Student: How does an antibody grip a site where charged and polar side chains mingle with a few greasy ones? That is the problem posed by thylakoid-associated protein slr0729 from Synechocystis.

Target: MTSTTPEIEALAADIGEQIAIDVAKWNLFLAEAHLHIPLAERVYPLLEKDELGRAGVEAALKDLSVAIGGGKVNISLLDALSSTMVNRLLTLLEEYQSKNF

Starting Fv: VH: QVQLVQSGAEVKKPGASVKVSCKASGYTYTSVRIHWVRQAPGQGLEWMGRIHVKDGITKYAPRLQDRVTMTRDTSTSTVYMELSSLRSEDTAVYYCARRGDDGSGFMAYWGQGTTVTVSS VL: DVVMTQSPLSLPVTLGQPASISCKSSQSYPRSQKSSLLNWFQQRPGQSPRRLIYEASKRASGVPDRFSGSGSGTDFTLKISRVEAEDVGVYYCMQKLKGLITFGQGTRLEIK

Co-folded model of the target and the binder:
């Protein structure tokens, strides 16, 4: 028995294909960074509870770390995403919630 | 702060339809779901369905899906619940409800209720 | 279909004494789900319902600390540590599962 479900994995795939880190020379989709499942796991409860909002999504992003500079520097995933990507994530999550909850 | 104000009481004959409105004031949130819950006299609460205000997508209780329609008008921050082919057992108080301003949970705010009486 | 069964259906209580209301669901949340989406509502005579408890045990804003919720799986409980006259009314549990919402049949609390 795992901590992920088919529903979380489906959401993670959508996130991973559409949201990209753009830091310094990196342009990397979250699936390639292996952050799509951890992010989906953190935001999925917001959808279930009808608590989706910018503050909750930004808190989830802030809770995840991205190692840069060969592991010498950590920043939050919130800091690694452009405002455009955060807005796209919010829109993706709203559409997913409407369809599935 | 947030208020859900519903339309006034209705008296209907069997076979007619009723359309109840629920207007949000204080804040306008297009990304919320509005639930409809009814209560027959002396009875418990029955969930009828919900509508997602932003896109109008609905989910209805299976027992009512053939007779209930929910719509919204985002320009007026109003949702509507229409129940068709009314029967005497549809006599009830009809409530709308939504989540709180802090984004917490379900049905934190309730409208005042709309009494619908179906009688011959 | 999920069925939510409350007990007792009628609960006469002496002022200042504790009260306890049980809610049992015919279906549990999946093991992978870490939050119970179980809510408790109070409806005073002639009023709209008021949310007391969400996520089984979290007290809603403005709800006195004499109200507490507990439980998991299929078995949930609402407790009032010391009943006051203003607590008269009907109490409902509510579960959201698989996109559908189901209320319990209600427990009428009265002062005897």
């Amino acid at each position: 028995m795992t901590s992920t479900t088919p529903e979380i994995e489906a959401l993670a795939a959508d996130i991973g294909e559409q949201i990209a880190i753009d830091v310094a020379k990196w342009n990397l989709f979250l699936a390639e960074a292996h952050l799509h499942i951890p992010l989906a796991e953190r935001v999925y409860p917001l959808l279930e509870k009808d608590e989706l909002g910018r503050a909750g999504v930004e808190a989830a992003l802030k809770d995840l770390s991205v190692a840069i500079g060969g592991g010498k520097v950590n920043i939050s995933l919130l800091d690694a995403l452009s405002s455009t990507m955060v807005n796209r994530l919010l829109t993706l999550l709203e559409e997913y919630q409407s369809k599935n909850f | 702060q947030v208020q859900l104000v519903q339309s006034g009481a209705e008296v209907k004959k069997p076979g007619a339809s009723v359309k109840v409105s629920c207007k949000a004031s204080g804040y306008t949130y297009t990304s919320v779901r509005i639930h409809w819950v009814r209560q027959a006299p002396g009875q418990g609460l029955e969930w009828m369905g919900r509508i997602h205000v932003k896109d109008g997508i609905t989910k209805y209780a299976p027992r009512l899906q053939d007779r209930v329609t929910m719509t919204r008008d985002t320009s007026t921050s109003t949702v509507y619940m229409e129940l068709s082919s009314l029967r005497s057992e549809d006599t009830a108080v009809y409530y709308c409800a939504r989540r709180g301003d802090d984004g917490s949970g379900f049905m934190a705010y309730w409208g005042q209720g709309t009494t619908v009486t179906v009688s011959s | 279909d999920v069925v939510m069964t409350q007990s007792p259906l009628s609960l006469p209580v002496t002022l200042g004494q504790p009260a306890s209301i049980s809610c049992k669901s015919s279906q549990s949340y999946p093991r992978s789900q870490k939050s119970s989406l179980l809510n408790w509502f109070q409806q005073r005579p002639g009023q709209s319902p008021r949310r007391l408890i969400y996520e089984a045990s979290k007290r809603a804003s403005g709800v006195p600390d004499r109200f507490s919720g507990s439980g998991s799986g299929t078995d949930f409980t609402l407790k009032i540590s010391r009943v006051e006259a203003e607590d008269v009314g009907v109490y409902y549990c509510m579960q959201k599962l698989k996109g559908l919402i189901t209320f319990g049949q209600g427990t009428r609390l009265e002062i005897k």

Tutor: It must repay the cost of displacing water through hydrogen bonds, paired charges and close packing. All structures and binding outcomes here are computed, and none is measured. Numbering runs sequentially along each chain. Antibody residues are marked heavy or light; the others are the target's.

Student: How does predicted affinity change with heavy S to Y at position 31, R to T at 33 and I to H at 57, plus light R to I at 31?

Tutor: The starting design, our template, has no reliable pose from which to read contacts. Affinity probably stays just as poor, and the variant cannot be placed either.

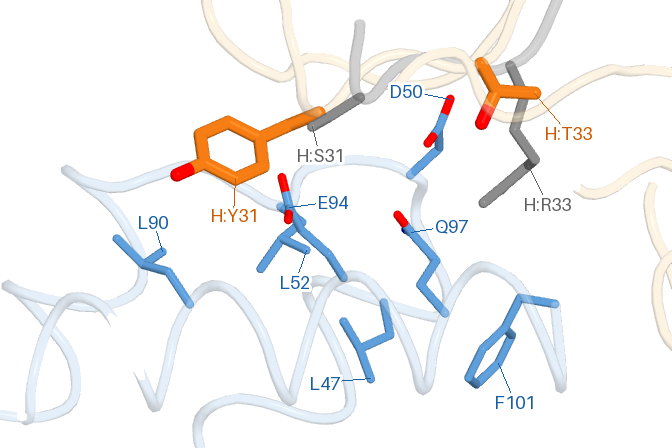
Heavy S to Y at 31 and R to T at 33, with old side chains gray, new ones orange, and target residues including E94, Q97 and F101 blue. These views use one predicted model apiece and draw its polar contacts as dashes; a bond that most other predictions lack is treated as absent in the text.

Student: Would a variant with heavy G to P at position 103 lose grip?

Tutor: No, its predicted grip stays equally poor. Neither version settles on the target.

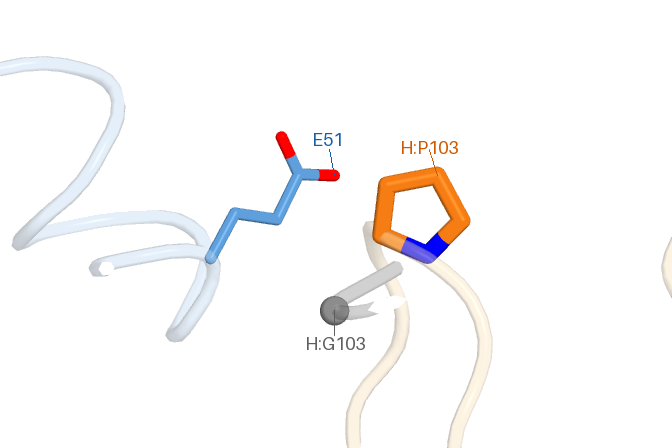
Heavy G to P at 103, with target E51.

Student: Does recognition improve with heavy R to W at position 99 and G to Y at 103, plus light R to W at 31 and Q to W at 33?

Tutor: No, modelled recognition is unaffected. The added aromatic rings leave the pose unresolved.

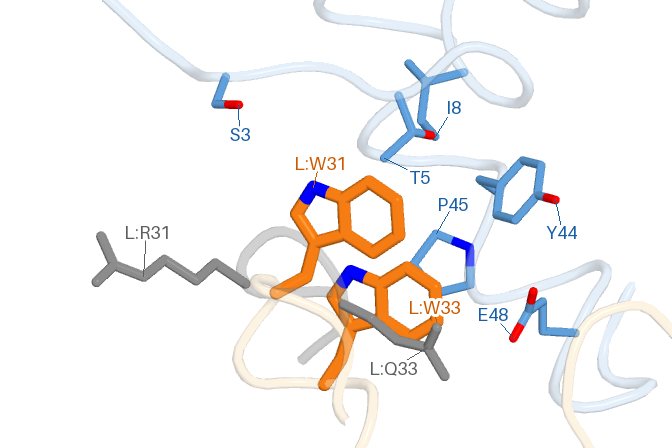
Light R to W at 31 and Q to W at 33, old binder overlaid on the new pose, with target Y44, P45 and E48.

Student: How does binding come through heavy R to H at position 99?

Tutor: It is predicted to be as weak as before, still without dependable contacts. The starting design remains the template.

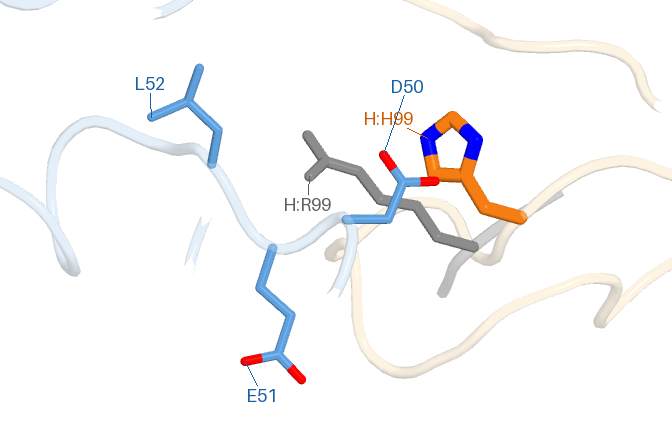
Heavy R to H at 99, with target D50, E51 and L52.

Student: Rank heavy R to M at position 33 against the template: which binds more strongly?

Tutor: The arginine has no assignable partners. The variant is predicted to be far stronger and becomes the template. Heavy M33 rests against Q97 and F101, which may suit a flexible, nonpolar side chain. Removing the charge may not suffice, since threonine here, among other edits, brings no rescue.

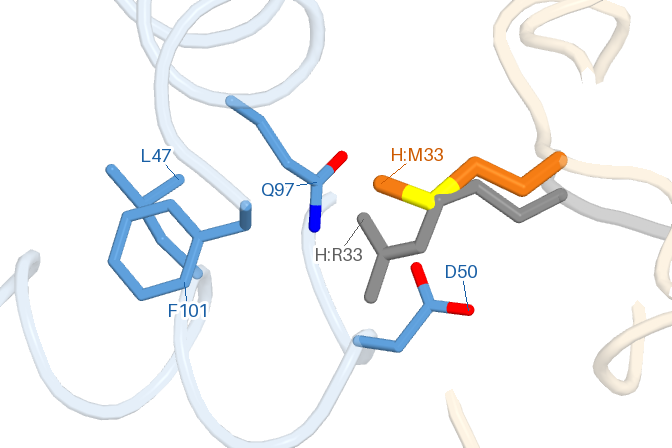
Heavy R to M at 33, with target Q97 and F101.

Student: Characterise the effect of light K to G at position 34.

Tutor: The lysine has a backbone hydrogen bond with E48. The prediction is neutral: binding is about the same, so the template stays. Glycine has no lasting contact, and heavy Y29 and heavy R99 lose some of theirs, but light Q33 gains a hydrogen bond to E48, perhaps compensating.

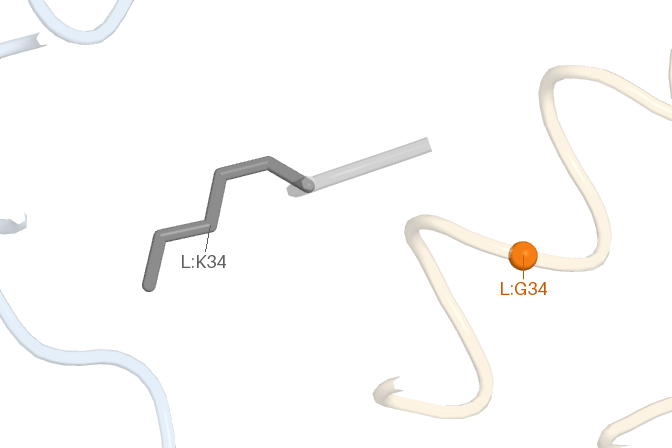
Light K to G at 34, old binder overlaid on the new pose, with no target residue near enough to draw.

Student: How does affinity change with heavy D to N at position 55, G to P at 103 and F to P at 106, plus light K to G at 34?

Tutor: Heavy D55 hydrogen-bonds to S98, heavy G103 grazes D50 and E51, heavy F106 lies against K49 and D50, and light K34 bonds to E48. Predicted affinity falls, so the template stays. Heavy N55 keeps its bond, but heavy P106 only brushes its partners, and heavy P103 and light G34 hold nothing steadily. Losing the aromatic packing is plausibly costly, though no edit is isolated as the cause.

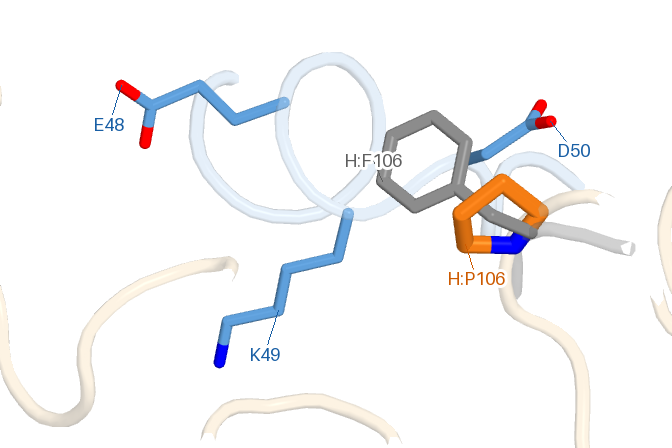
Heavy F to P at 106, with target E48, K49 and D50.

Student: Would a variant with heavy R to L at position 50 lose grip?

Tutor: That arginine hydrogen-bonds to the backbone of S98 and F101. Yes, the modelled grip loosens greatly. The pose changes and leucine scarcely reaches S98. Its side chain cannot donate hydrogen bonds, which likely removes an anchor.

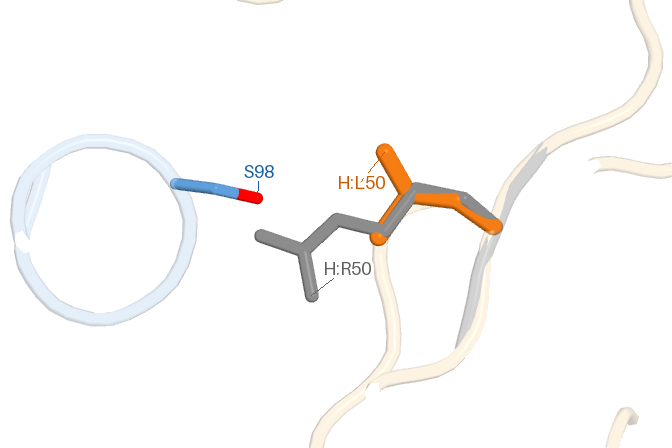
Heavy R to L at 50, old binder overlaid on the new pose, with target S98.

Student: Does recognition improve with heavy D to Y at position 102 and S to G at 104, plus light R to L at 31 and K to G at 34?

Tutor: Heavy D102 has no stable partner, heavy S104 skims E51, light R31 skims T5, and light K34 bonds to E48. Yes, predicted recognition improves slightly, and all four edits enter the template. Light L31 nestles against E48 and K49, while the other new residues touch little. Light S32 gains hydrogen bonds to E48 and light Q33 meets P45, though heavy M33 leaves F101. The light loop may sit better, but the credit belongs to the group.

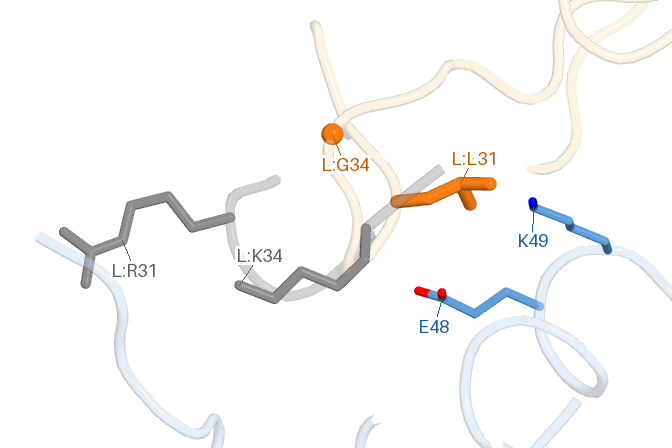
Light R to L at 31 and K to G at 34, old binder overlaid on the new pose, with target E48 and K49.

Student: Does binding remain intact with heavy R to W at position 50 and G to K at 103, plus light S to L at 32 and L to Q at 37?

Tutor: Heavy R50 holds the backbone of S98 and F101, heavy G103 grazes D50 and E51, light S32 bonds to E48, and light L37 leans on K49. No, predicted binding weakens sharply, and no trustworthy pose remains. Lost hydrogen bonds are a likely cause, though the edits cannot be separated.

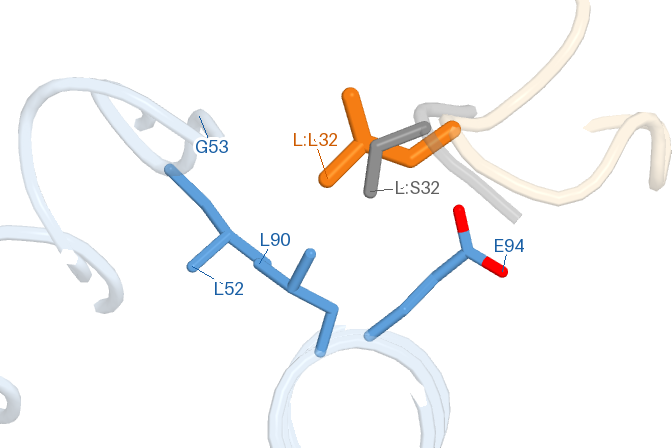
Light S to L at 32, old binder overlaid on the new pose, with target L52, G53, L90 and E94.

Student: Rank light K to P at position 98 against the template.

Tutor: This lysine has no persistent target contact. The template is predicted to bind far more strongly. Proline meets F101 and other contacts appear, while heavy S31 loses its bond to E94 and some packing disappears. That exchange hardly explains so large a drop; proline may distort the loop.

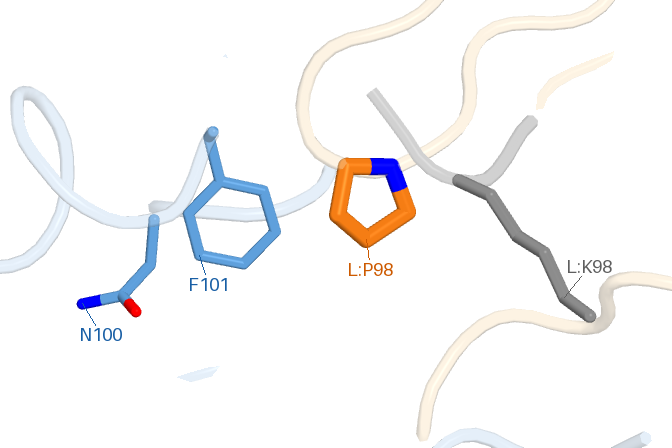
Light K to P at 98, with target N100 and F101.

Student: Characterise the effect of heavy R to Y at position 50.

Tutor: The arginine again supplies the bonds to the S98 and F101 backbone. The prediction is very unfavourable: binding suffers badly and the pose becomes uncertain. Like leucine, tyrosine apparently cannot replace arginine's charged, hydrogen-bonding tip.

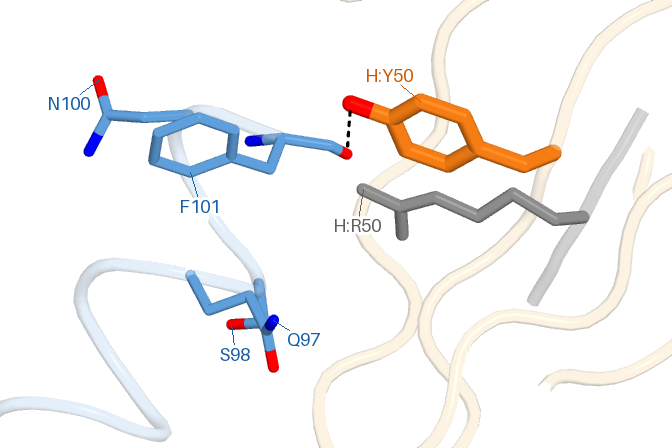
Heavy R to Y at 50, with target Q97, S98, N100 and F101.

Student: How does heavy I to V at position 57 change affinity?

Tutor: Isoleucine sits against S98. Computed affinity hardly changes, so the template stays. Valine makes only glancing contact, while heavy M33 regains F101 and heavy G104 forms a backbone hydrogen bond with E51. The extra carbon seems dispensable.

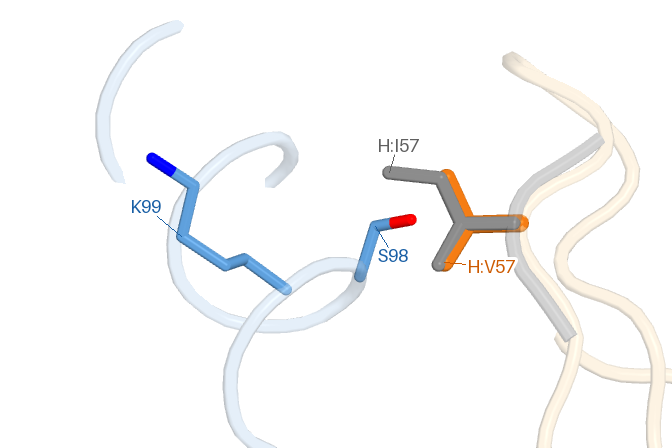
Heavy I to V at 57, with target S98 and K99.

Student: Would a variant with heavy D to Q at position 55 lose grip?

Tutor: Aspartate hydrogen-bonds to S98. Yes, the expected grip loosens slightly. Glutamine lies against E95 and S98 without that bond, and heavy S31 loses its bond to E94. Since asparagine keeps the S98 bond, length may matter more than charge for making it.

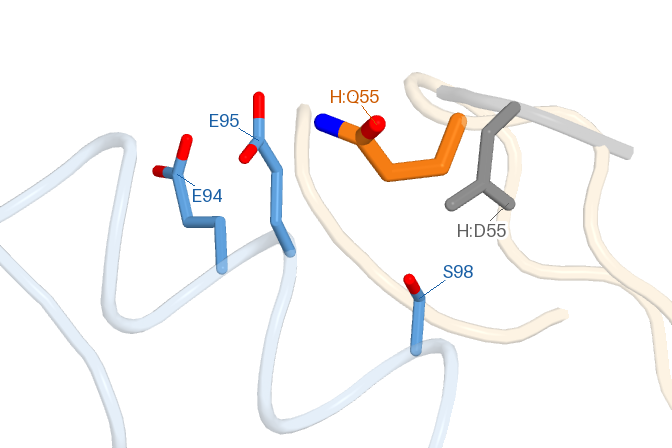
Heavy D to Q at 55, with target E94, E95 and S98.

Student: Does heavy G to P at position 103 improve recognition on this template?

Tutor: Glycine lightly touches D50 and E51. Yes, predicted recognition improves, and the variant becomes the template. Proline only brushes E51, while heavy K59 reaches N100 and heavy G104 gains its backbone bond with E51. That bond also appears in variants that bring no gain, so loop stiffening may matter more. Any benefit seems to depend on context: the same proline does nothing for the starting design and features in a weaker combination.

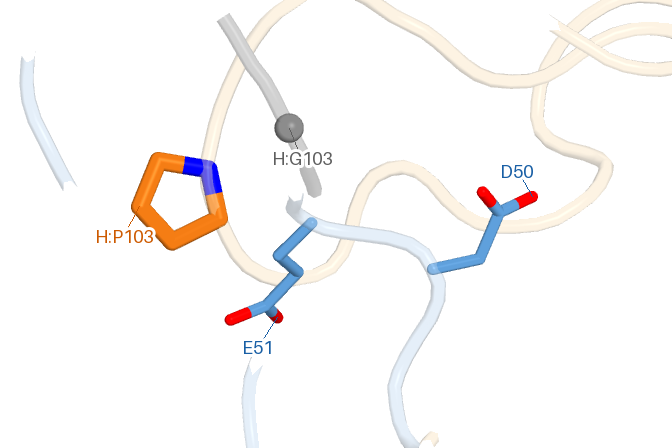
Heavy G to P at 103, with target D50 and E51.

Student: Which design ranks highest overall?

Tutor: This one, predicted to bind far better than the start. It carries heavy M33, Y102, P103 and G104, with light L31 and G34.

Final Fv: VH: QVQLVQSGAEVKKPGASVKVSCKASGYTYTSVMIHWVRQAPGQGLEWMGRIHVKDGITKYAPRLQDRVTMTRDTSTSTVYMELSSLRSEDTAVYYCARRGDYPGGFMAYWGQGTTVTVSS VL: DVVMTQSPLSLPVTLGQPASISCKSSQSYPLSQGSSLLNWFQQRPGQSPRRLIYEASKRASGVPDRFSGSGSGTDFTLKISRVEAEDVGVYYCMQKLKGLITFGQGTRLEIK

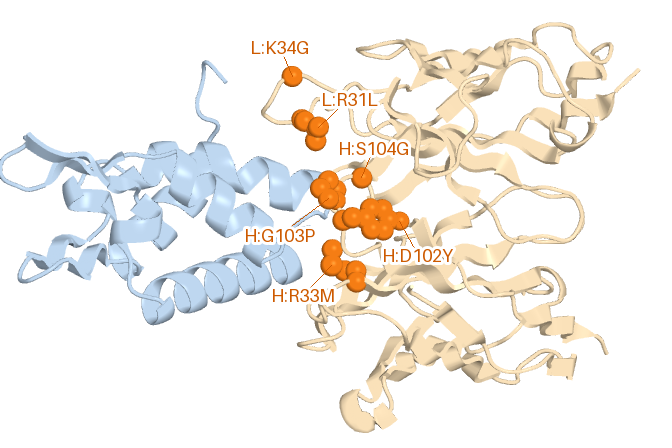
The final complex, target pale blue and binder pale orange, with side chains that differ from the start as orange spheres.

Student: What does this target want from a binder?

Tutor: Along Q97 to F101, the predictions favor nonpolar methionine at heavy 33, arginine at heavy 50 to bond the backbone, a short hydrogen-bond acceptor at heavy 55, and isoleucine or valine at heavy 57. Nearby, E94 takes a hydrogen bond from heavy Y29 and a salt bridge from heavy K54.

Along E48 to E51, they favor packing from heavy F106, light L31 and light L37, and hydrogen bonds from light S32, although these positions vary only in groups. Light E55 pairs with K49, and proline suits heavy 103 once the interface is established.

They disfavor arginine at heavy 33, leucine or aromatics at heavy 50, proline at light 98 and, mildly, glutamine at heavy 55.